An antibody Fv against a DUF2492 family protein

The target, a DUF2492 family protein: MSQSVHGHEVMEMMLAQGGQFTRASLKQAMAKRFGAEARFHTCSASEMDAEALIDFLAARGKFIDSAEGFQTRADKICNHG

The starting antibody Fv: VH: EVQLVESGGGLIQPGGSLRLSCAASGLTSSKYLMSWVRQAPGKGLEWVSVILQSGQTYYADSVKGRFTISRDNSKNTLYLQMNSLRAEDTAVYYCAREYNGSVSWGQGTLVTVSS VL: DIQMTQSPSSLSASVGDRVTITCQASQDISDFLNWYQQKPGKAPKLLIYDATTLQTGVPSRFSGSGSGTDFTFTISSLQPEDIATYYCQQLATFKTTFGQGTRLEIK

Predicted structure:
């Protein structure tokens, strides 16, 4: 069974890639980087598909909107030590 | 700015059905979750259900199998279909929108389930 | 499911007092915590989100702190209009949960 991908890794990928994302382009990037059937988790939520993780991060304020899409910031990445 | 207006509450007998609606206006982003939260008279807040942008849904155990959350994006309207109603479902039902860490609430609609 | 234990269940304080309410989560919820004020017959009003961020338009006497499992809500100087019931809510999962509430009264 493949290991689940932490949402931090998705946000780090977004920062490393740079630019602005749409929901569709982020889903595509996640599939390319982590695999089309990857499962995702956060510190408290597990067993999400890509769309659920995107919806979770957006609703919880991890993305900053602009006219061209959205991006995250390093200070939005949770650090529990 | 964001306004949420619930409707469809009323008095119903046990075993009956009601459909609640929540009309949303002032929405400026598609990145949000919609949920139902209820509050029995004199009691605390109890989460009921949520629908994701993807269409995935989650329910509290107390309502799973009896309630169905849905939405019509063309009308910016959230629904809660409530079947097999019980006395313990009596509550004010609030619609809530979760966006960017923040939560907006409607004013609620009262559902009373009584013989 | 994540349980939220809120305390105290009620308290009485005088105008000008510092008021503190706490919530403890049954597991790590990072900073995914909101605080609400609810007056009788009204919908809950969001005061604080992400554990510490003050909602626009909320007076600065309200504040929140904490992360992980232990969270604190503070009113620095209690005002008569702060009579209400206060709730915390965890949003670390899609199945969110609320604390039991704290009824605040003025002496």
């Amino acid at each position: 069974m493949s290991q689940s991908v932490h949402g931090h890794e998705v946000m780090e990928m977004m920062l490393a890639q740079g630019g602005q994302f749409t929901r569709a382009s982020l889903k595509q990037a996640m599939a390319k980087r982590f695999g089309a059937e990857a499962r995702f988790h956060t510190c408290s939520a597990s067993e999400m598909d890509a769309e659920a993780l995107i919806d979770f991060l957006a609703a919880r304020g991890k993305f900053i909107d602009s006219a061209e899409g959205f991006q995250t910031r390093a200070d939005k990445i949770c650090n529990h030590g | 700015e964001v306004q949420l207006v619930e409707s469809g509450g009323g008095l119903i007998q046990p075993g009956g059905s009601l459909r609640l609606s929540c009309a949303a206006s002032g929405l400026t982003s598609s990145k949000y979750l919609m949920s139902w939260v209820r509050q029995a008279p004199g009691k605390g807040l109890e989460w009921v259900s949520v629908i994701l942008q993807s269409g995935q849904t989650y329910y509290a155990d107390s309502v799973k199998g009896r309630f169905t959350i849905s939405r019509d994006n063309s009308k910016n309207t959230l629904y809660l279909q409530m079947n097999s109603l019980r006395a313990e479902d009596t509550a004010v039902y609030y619609c809530a929108r979760e966006y960017n860490g923040s939560v907006s609430w409607g004013q609620g609609t009262l559902v009373t389930v009584s013989s | 499911d994540i349980q939220m234990t809120q305390s105290p269940s009620s308290l009485s304080a005088s105008v000008g007092d510092r008021v503190t309410i706490t919530c403890q989560a049954s597991q790590d919820i990072s900073d995914f915590l909101n605080w609400y004020q609810q007056k009788p017959g009204k919908a809950p009003k969001l005061l604080i989100y992400d554990a510490t961020t003050l909602q626009t338009g909320v007076p600065s006497r309200f504040s929140g702190s904490g992360s992980g499992t232990d969270f604190t809500f503070t009113i620095s100087s209690l005002q008569p209009e702060d009579i209400a019931t206060y709730y915390c809510q965890q949003l670390a999962t899609f199945k969110t949960t609320f604390g039991q509430g704290t009824r605040l009264e003025i002496k």

The site centred on a helical stretch of the target from Glu51 to Arg60, with neighbouring loops. Heavy-chain Leu52 and Leu33 lay against target Ala52 and Ala59, respectively, while light-chain Phe32 and Phe94 met target Phe56. Target Arg60 formed a salt bridge with heavy-chain Glu98 and hydrogen bonds with the light-chain backbone.

All structures and outcomes were computed rather than measured, so every effect on binding is a prediction. Residues are numbered sequentially along each chain. Each step made one change to the parent, the best design up to that point.

Step 1. The heavy-chain Leu52Tyr variant was predicted to be a much weaker binder than the parent and was dropped. Leucine, in CDR-H2, had rested against target Ala52 and Asp55. The tyrosine variant could not be placed reliably on the target, so its contacts were unknown, although the larger ring may have been hard to accommodate.

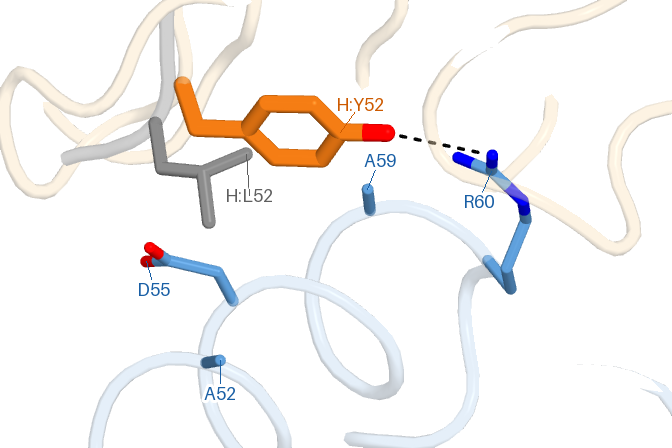
Heavy-chain Leu52Tyr, with the old side chain in gray, the new one in orange and target Ala52, Asp55, Ala59 and Arg60 in blue. Each close-up shows one of several predicted models, with close polar atoms joined by dashes; the text goes by what most predictions agree on, which may be fewer bonds.

Step 2. What light-chain Phe94Asp produced was far weaker predicted binding, and the parent was kept. The CDR-L3 phenylalanine had covered target Met48, Ala52 and Phe56. No dependable arrangement emerged with aspartate, whose short, charged side chain was presumably a poor partner for this nonpolar patch.

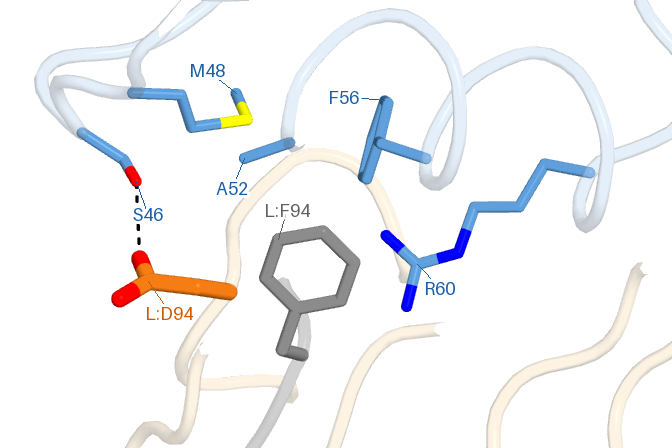
Light-chain Phe94Asp with target Met48, Ala52, Phe56 and Arg60.

Step 3. With heavy-chain Gly101Ser, computed binding held about steady, and glycine stayed. Serine preserved the main-chain hydrogen bond between this CDR-H3 position and target Ala59, and added a bond to the backbone of target Arg60. The new bond may only have repaid the cost of taking water away from the hydroxyl.

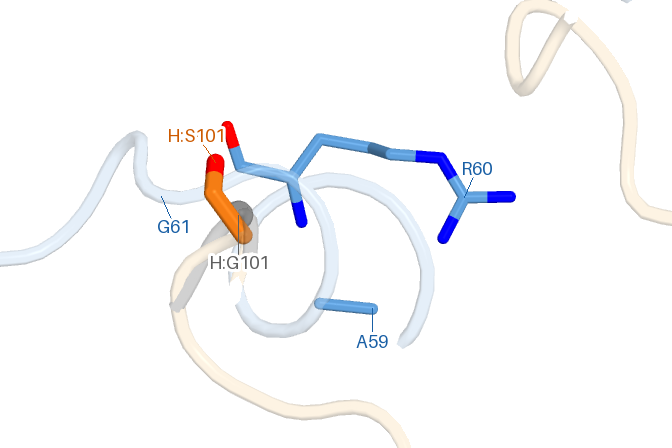
Heavy-chain Gly101Ser with target Ala59, Arg60 and Gly61.

Step 4. The heavy-chain Tyr99Lys variant showed essentially unchanged modelled binding and was not adopted. Tyrosine, in CDR-H3, had formed a hydrogen bond with target Asp65, whereas lysine only grazed target Ala59 and made no salt bridge. This suggested that the tyrosine's bond was dispensable.

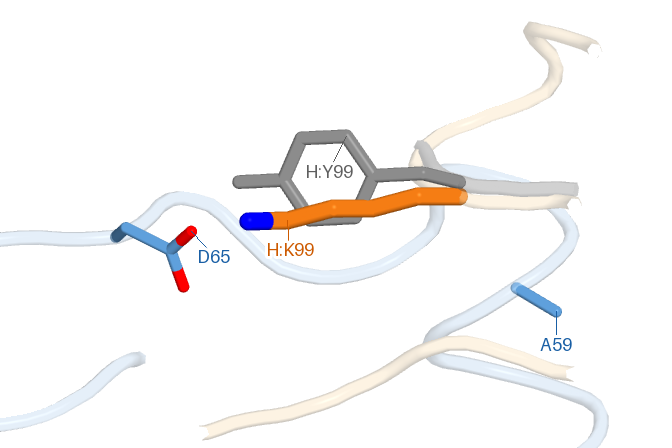
Heavy-chain Tyr99Lys with target Ala59 and Asp65.

Step 5. Heavy-chain Lys31Leu was predicted to give a better binder, which became the parent. The CDR-H1 lysine had touched target Ala58 and Phe70 and formed a salt bridge with target Asp65. Leucine gave up the bridge, kept the packing and also reached target Arg23, which lost its contact with heavy-chain Gln53. Heavy-chain Ser29 gained a hydrogen bond to target Asp65. A nonpolar side chain probably suited this surface better, particularly as the aspartate found another partner.

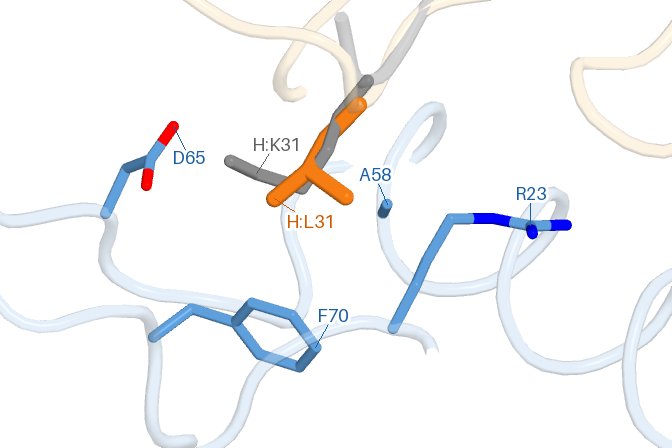
Heavy-chain Lys31Leu with target Arg23, Ala58, Asp65 and Phe70.

Step 6. The heavy-chain Leu52Ser variant was a far weaker predicted binder than the parent and was discarded. Serine stayed against target Asp55 and hydrogen-bonded to it, but lost leucine's contact with target Ala52, which heavy-chain Gln56 now touched. Target Asp55 also gained a bond from heavy-chain Ser54 and lost one from the backbone of heavy-chain Gln53. The added polar contacts apparently could not replace leucine's hydrophobic fit.

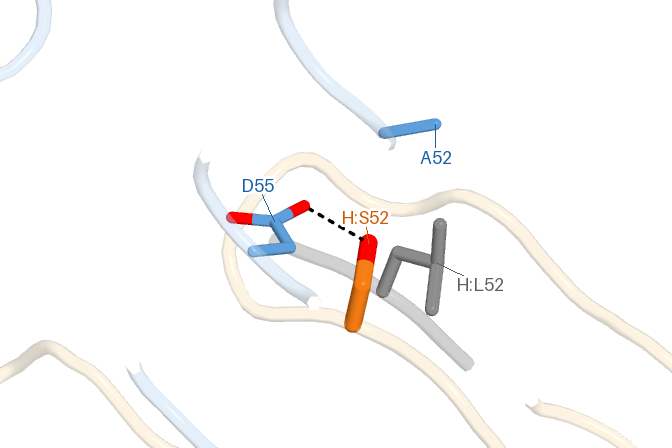
Heavy-chain Leu52Ser with target Ala52 and Asp55.

Step 7. What heavy-chain Leu33Phe produced was much weaker computed binding, so leucine remained. The ring kept this CDR-H1 position's contact with target Ala59 and extended to target Asp55, and light-chain Asp31 gained a salt bridge to target Lys62. However, hydrogen bonds were lost between heavy-chain Ser29 and target Asp65, and between the backbones of heavy-chain Asn100 and target Ala59. The extra bulk may have unsettled the surrounding loops.

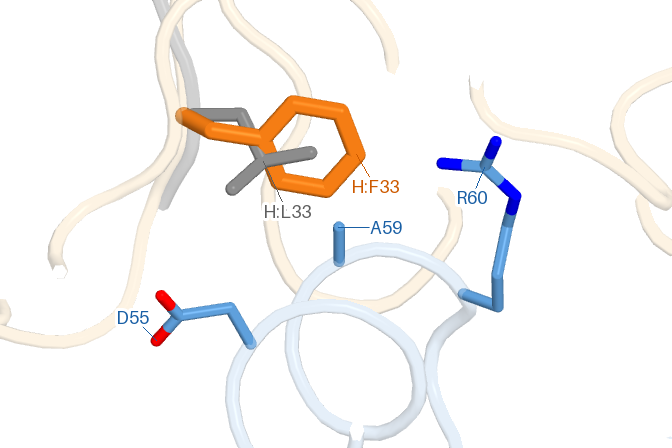
Heavy-chain Leu33Phe with target Asp55, Ala59 and Arg60.

Step 8. With light-chain Asp28Ser, predicted binding stayed about level, and the parent was retained. Both residues hydrogen-bonded to target Ser44 through the CDR-L1 backbone, which probably explained why exchanging the side chain mattered little.

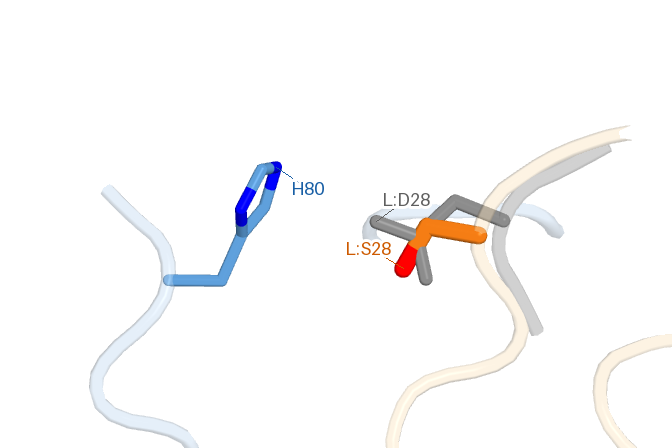
Light-chain Asp28Ser with target His80.

Step 9. The heavy-chain Tyr99Asp variant showed reduced modelled binding and was set aside. Aspartate lost the bond to target Asp65 and merely brushed target Ala59. Three other contacts disappeared: heavy-chain Ser29 with target Asp65, heavy-chain Leu52 with target Asp55, and the backbone bond of heavy-chain Asn100 with target Ala59. Since lysine had been tolerated here, a negative charge near target Asp65 was a likelier cause than the absence of tyrosine.

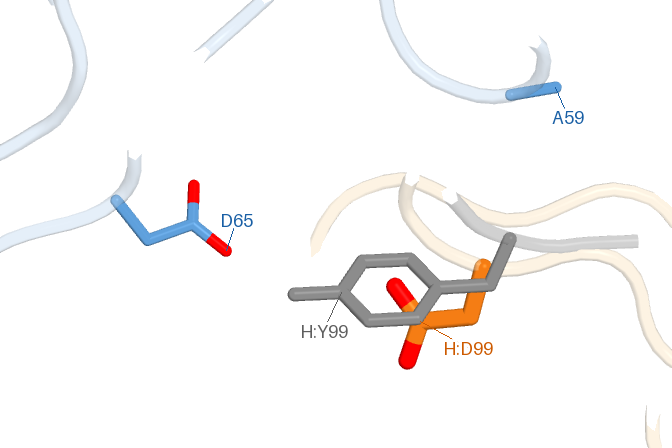
Heavy-chain Tyr99Asp with target Ala59 and Asp65.

Step 10. Heavy-chain Leu33Lys was expected to make a far worse binder and was not kept. Leucine had lain against target Ala59, but the lysine variant yielded no trustworthy complex. Burying a charge beside the alanine's methyl group was a plausible penalty.

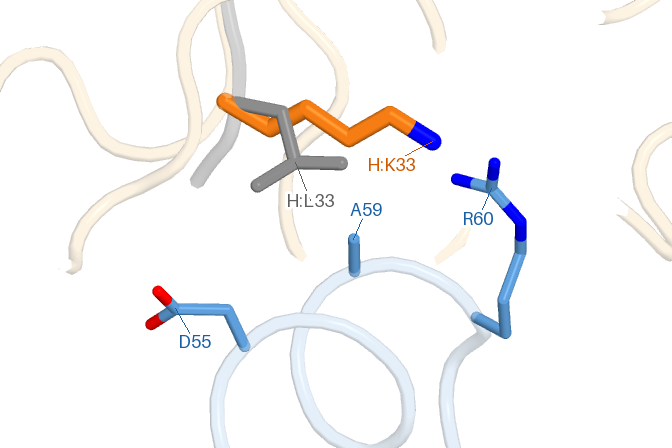
Heavy-chain Leu33Lys, superimposed on the parent's pose, with target Asp55, Ala59 and Arg60.

Step 11. The heavy-chain Gly101Tyr variant was computed to be a much weaker binder than the parent and was rejected. Tyrosine retained the backbone bond to target Ala59 and added packing against target Arg60 and Gly61, while heavy-chain Ser29 lost its bond to target Asp65. These contacts hardly explained so large a decline; perhaps a space that admitted serine could hold a ring only under strain.

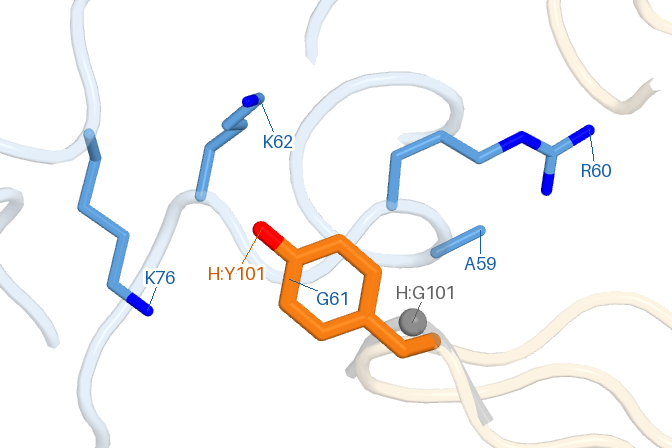
Heavy-chain Gly101Tyr with target Ala59, Arg60, Gly61 and Lys62.

Step 12. What heavy-chain Gln56Arg produced was far weaker predicted binding, and glutamine stayed. Its hydrogen bond from CDR-H2 to target Asp49 became a salt bridge, a seemingly favorable exchange that did not account for the result. Desolvating and ordering the long arginine may have cost more than the ion pair returned.

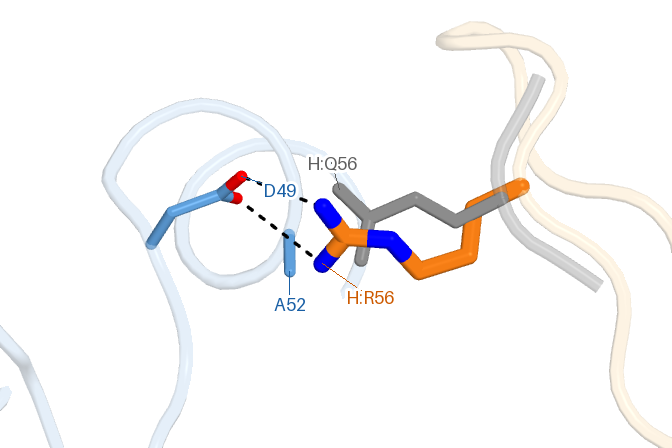
Heavy-chain Gln56Arg with target Asp49 and Ala52.

Step 13. With heavy-chain Leu31Ile, modelled binding improved, and the variant became the parent. Isoleucine kept leucine's contacts with target Arg23, Ala58 and Phe70 and added target Asp55. Heavy-chain Gln53 regained its packing against target Arg23, and heavy-chain Ser30 replaced its neighbour Ser29 in bonding to target Asp65. As the two side chains are isomers, the gain probably came from shape, with a branch nearer the backbone fitting this surface more closely.

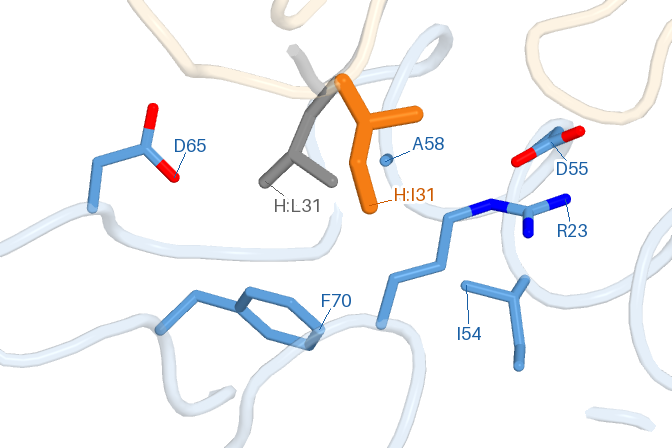
Heavy-chain Leu31Ile with target Arg23, Asp55, Ala58, Asp65 and Phe70.

Step 14. The heavy-chain Leu52Phe variant showed greatly reduced predicted binding and was dropped. Where leucine had fitted against target Ala52 and Asp55, phenylalanine left the binding geometry uncertain. Taken with tyrosine and serine, this suggested that the position needed both nonpolar character and roughly leucine's size and shape.

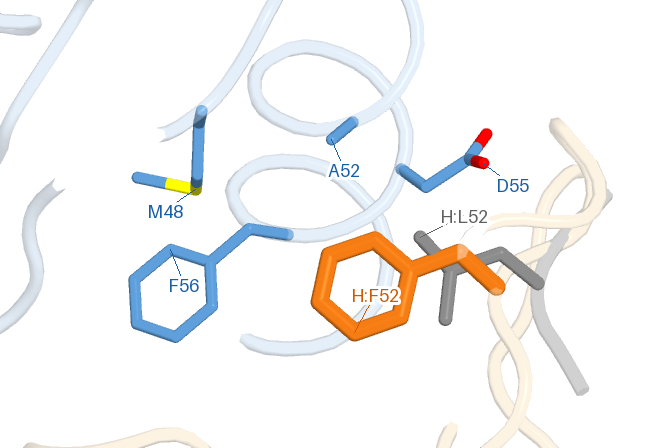
Heavy-chain Leu52Phe with target Met48, Ala52, Asp55 and Phe56.

Step 15. Light-chain Gln27Thr was predicted to be a roughly neutral change and was not carried forward. The CDR-L1 glutamine had only skimmed target Ser44, and threonine made no persistent contact. There was apparently little to lose at this edge of the site.

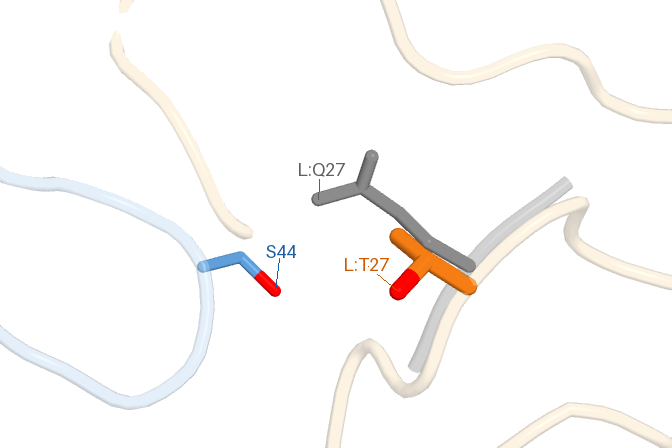
Light-chain Gln27Thr with target Ser44.

Step 16. The light-chain Phe32Trp variant was modelled as a weaker binder than the parent, so phenylalanine remained in CDR-L1. Both rings lay against target Phe56, Arg60 and Lys62, leaving the difference unexplained by contacts. The larger indole may have fitted the same space less comfortably.

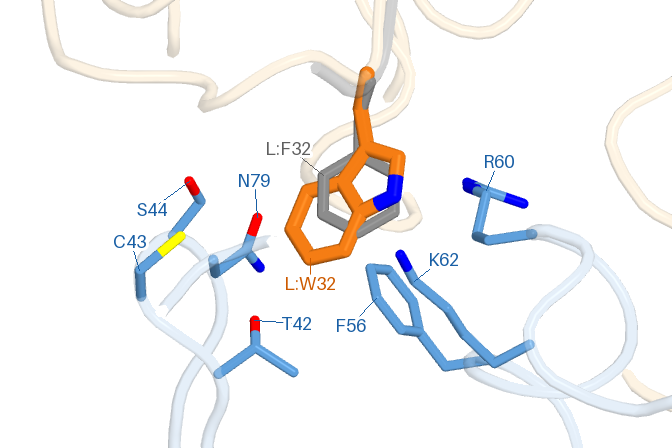
Light-chain Phe32Trp with target Cys43, Phe56, Arg60 and Lys62.

Step 17. What light-chain Thr93Ser produced was essentially unaltered computed binding, and the parent stood. Serine lost threonine's packing against target Ser44 and Ala45 but kept the hydrogen bond from the CDR-L3 backbone to target Arg60. The threonine methyl group therefore seemed to contribute little.

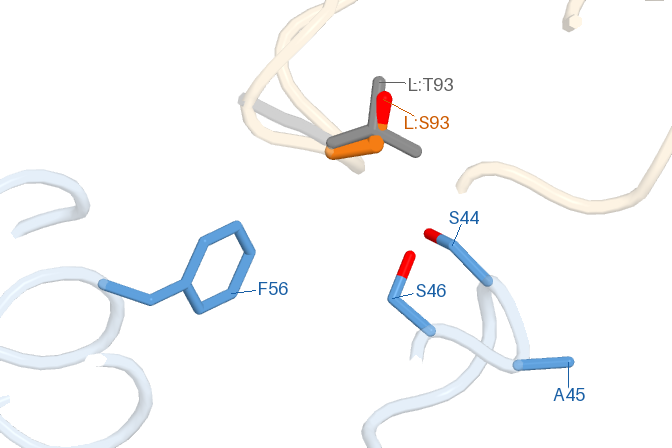
Light-chain Thr93Ser with target Ser44, Ala45, Ser46 and Phe56.

The best design was that of step 13. It differed from the start only by heavy-chain Lys31Ile, reached by way of leucine, and was predicted to bind far better, with a confidently modelled interface.

The final sequence: VH: EVQLVESGGGLIQPGGSLRLSCAASGLTSSIYLMSWVRQAPGKGLEWVSVILQSGQTYYADSVKGRFTISRDNSKNTLYLQMNSLRAEDTAVYYCAREYNGSVSWGQGTLVTVSS VL: DIQMTQSPSSLSASVGDRVTITCQASQDISDFLNWYQQKPGKAPKLLIYDATTLQTGVPSRFSGSGSGTDFTFTISSLQPEDIATYYCQQLATFKTTFGQGTRLEIK

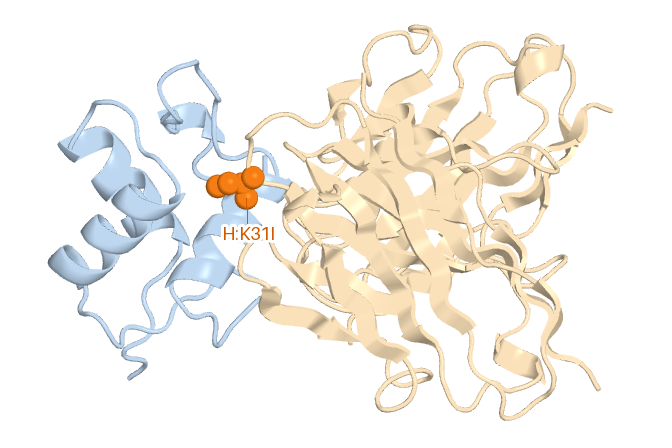
The whole final complex, with the target in pale blue, the binder in pale orange and the changed side chain, heavy-chain Ile31, as orange spheres.

Against this target, the predictions favored nonpolar side chains of closely matched shape. At heavy-chain position 31, facing target Arg23, Ala58 and Phe70, isoleucine surpassed leucine, which surpassed lysine. They also favored keeping leucine at heavy-chain positions 33 and 52, against the alanines of the target helix, and phenylalanine at light-chain positions 32 and 94, around target Phe56. Heavy-chain position 101 did best with a small residue, and heavy-chain position 56 with glutamine over arginine.

A polar network accompanied this packing: backbone bonds from CDR-H2 to target Asp55, from CDR-H3 to target Ala59 and from CDR-L3 to target Arg60, plus the salt bridge of heavy-chain Glu98, a residue never varied. Light-chain positions 27, 28 and 93 tolerated the small polar replacements tried. The predictions argued against aromatic rings at heavy-chain positions 33, 52 and 101, a larger ring at light-chain position 32, an acid at heavy-chain position 99, and polar or charged residues in place of nonpolar packing. An added hydrogen bond or salt bridge was not in itself enough to improve predicted binding.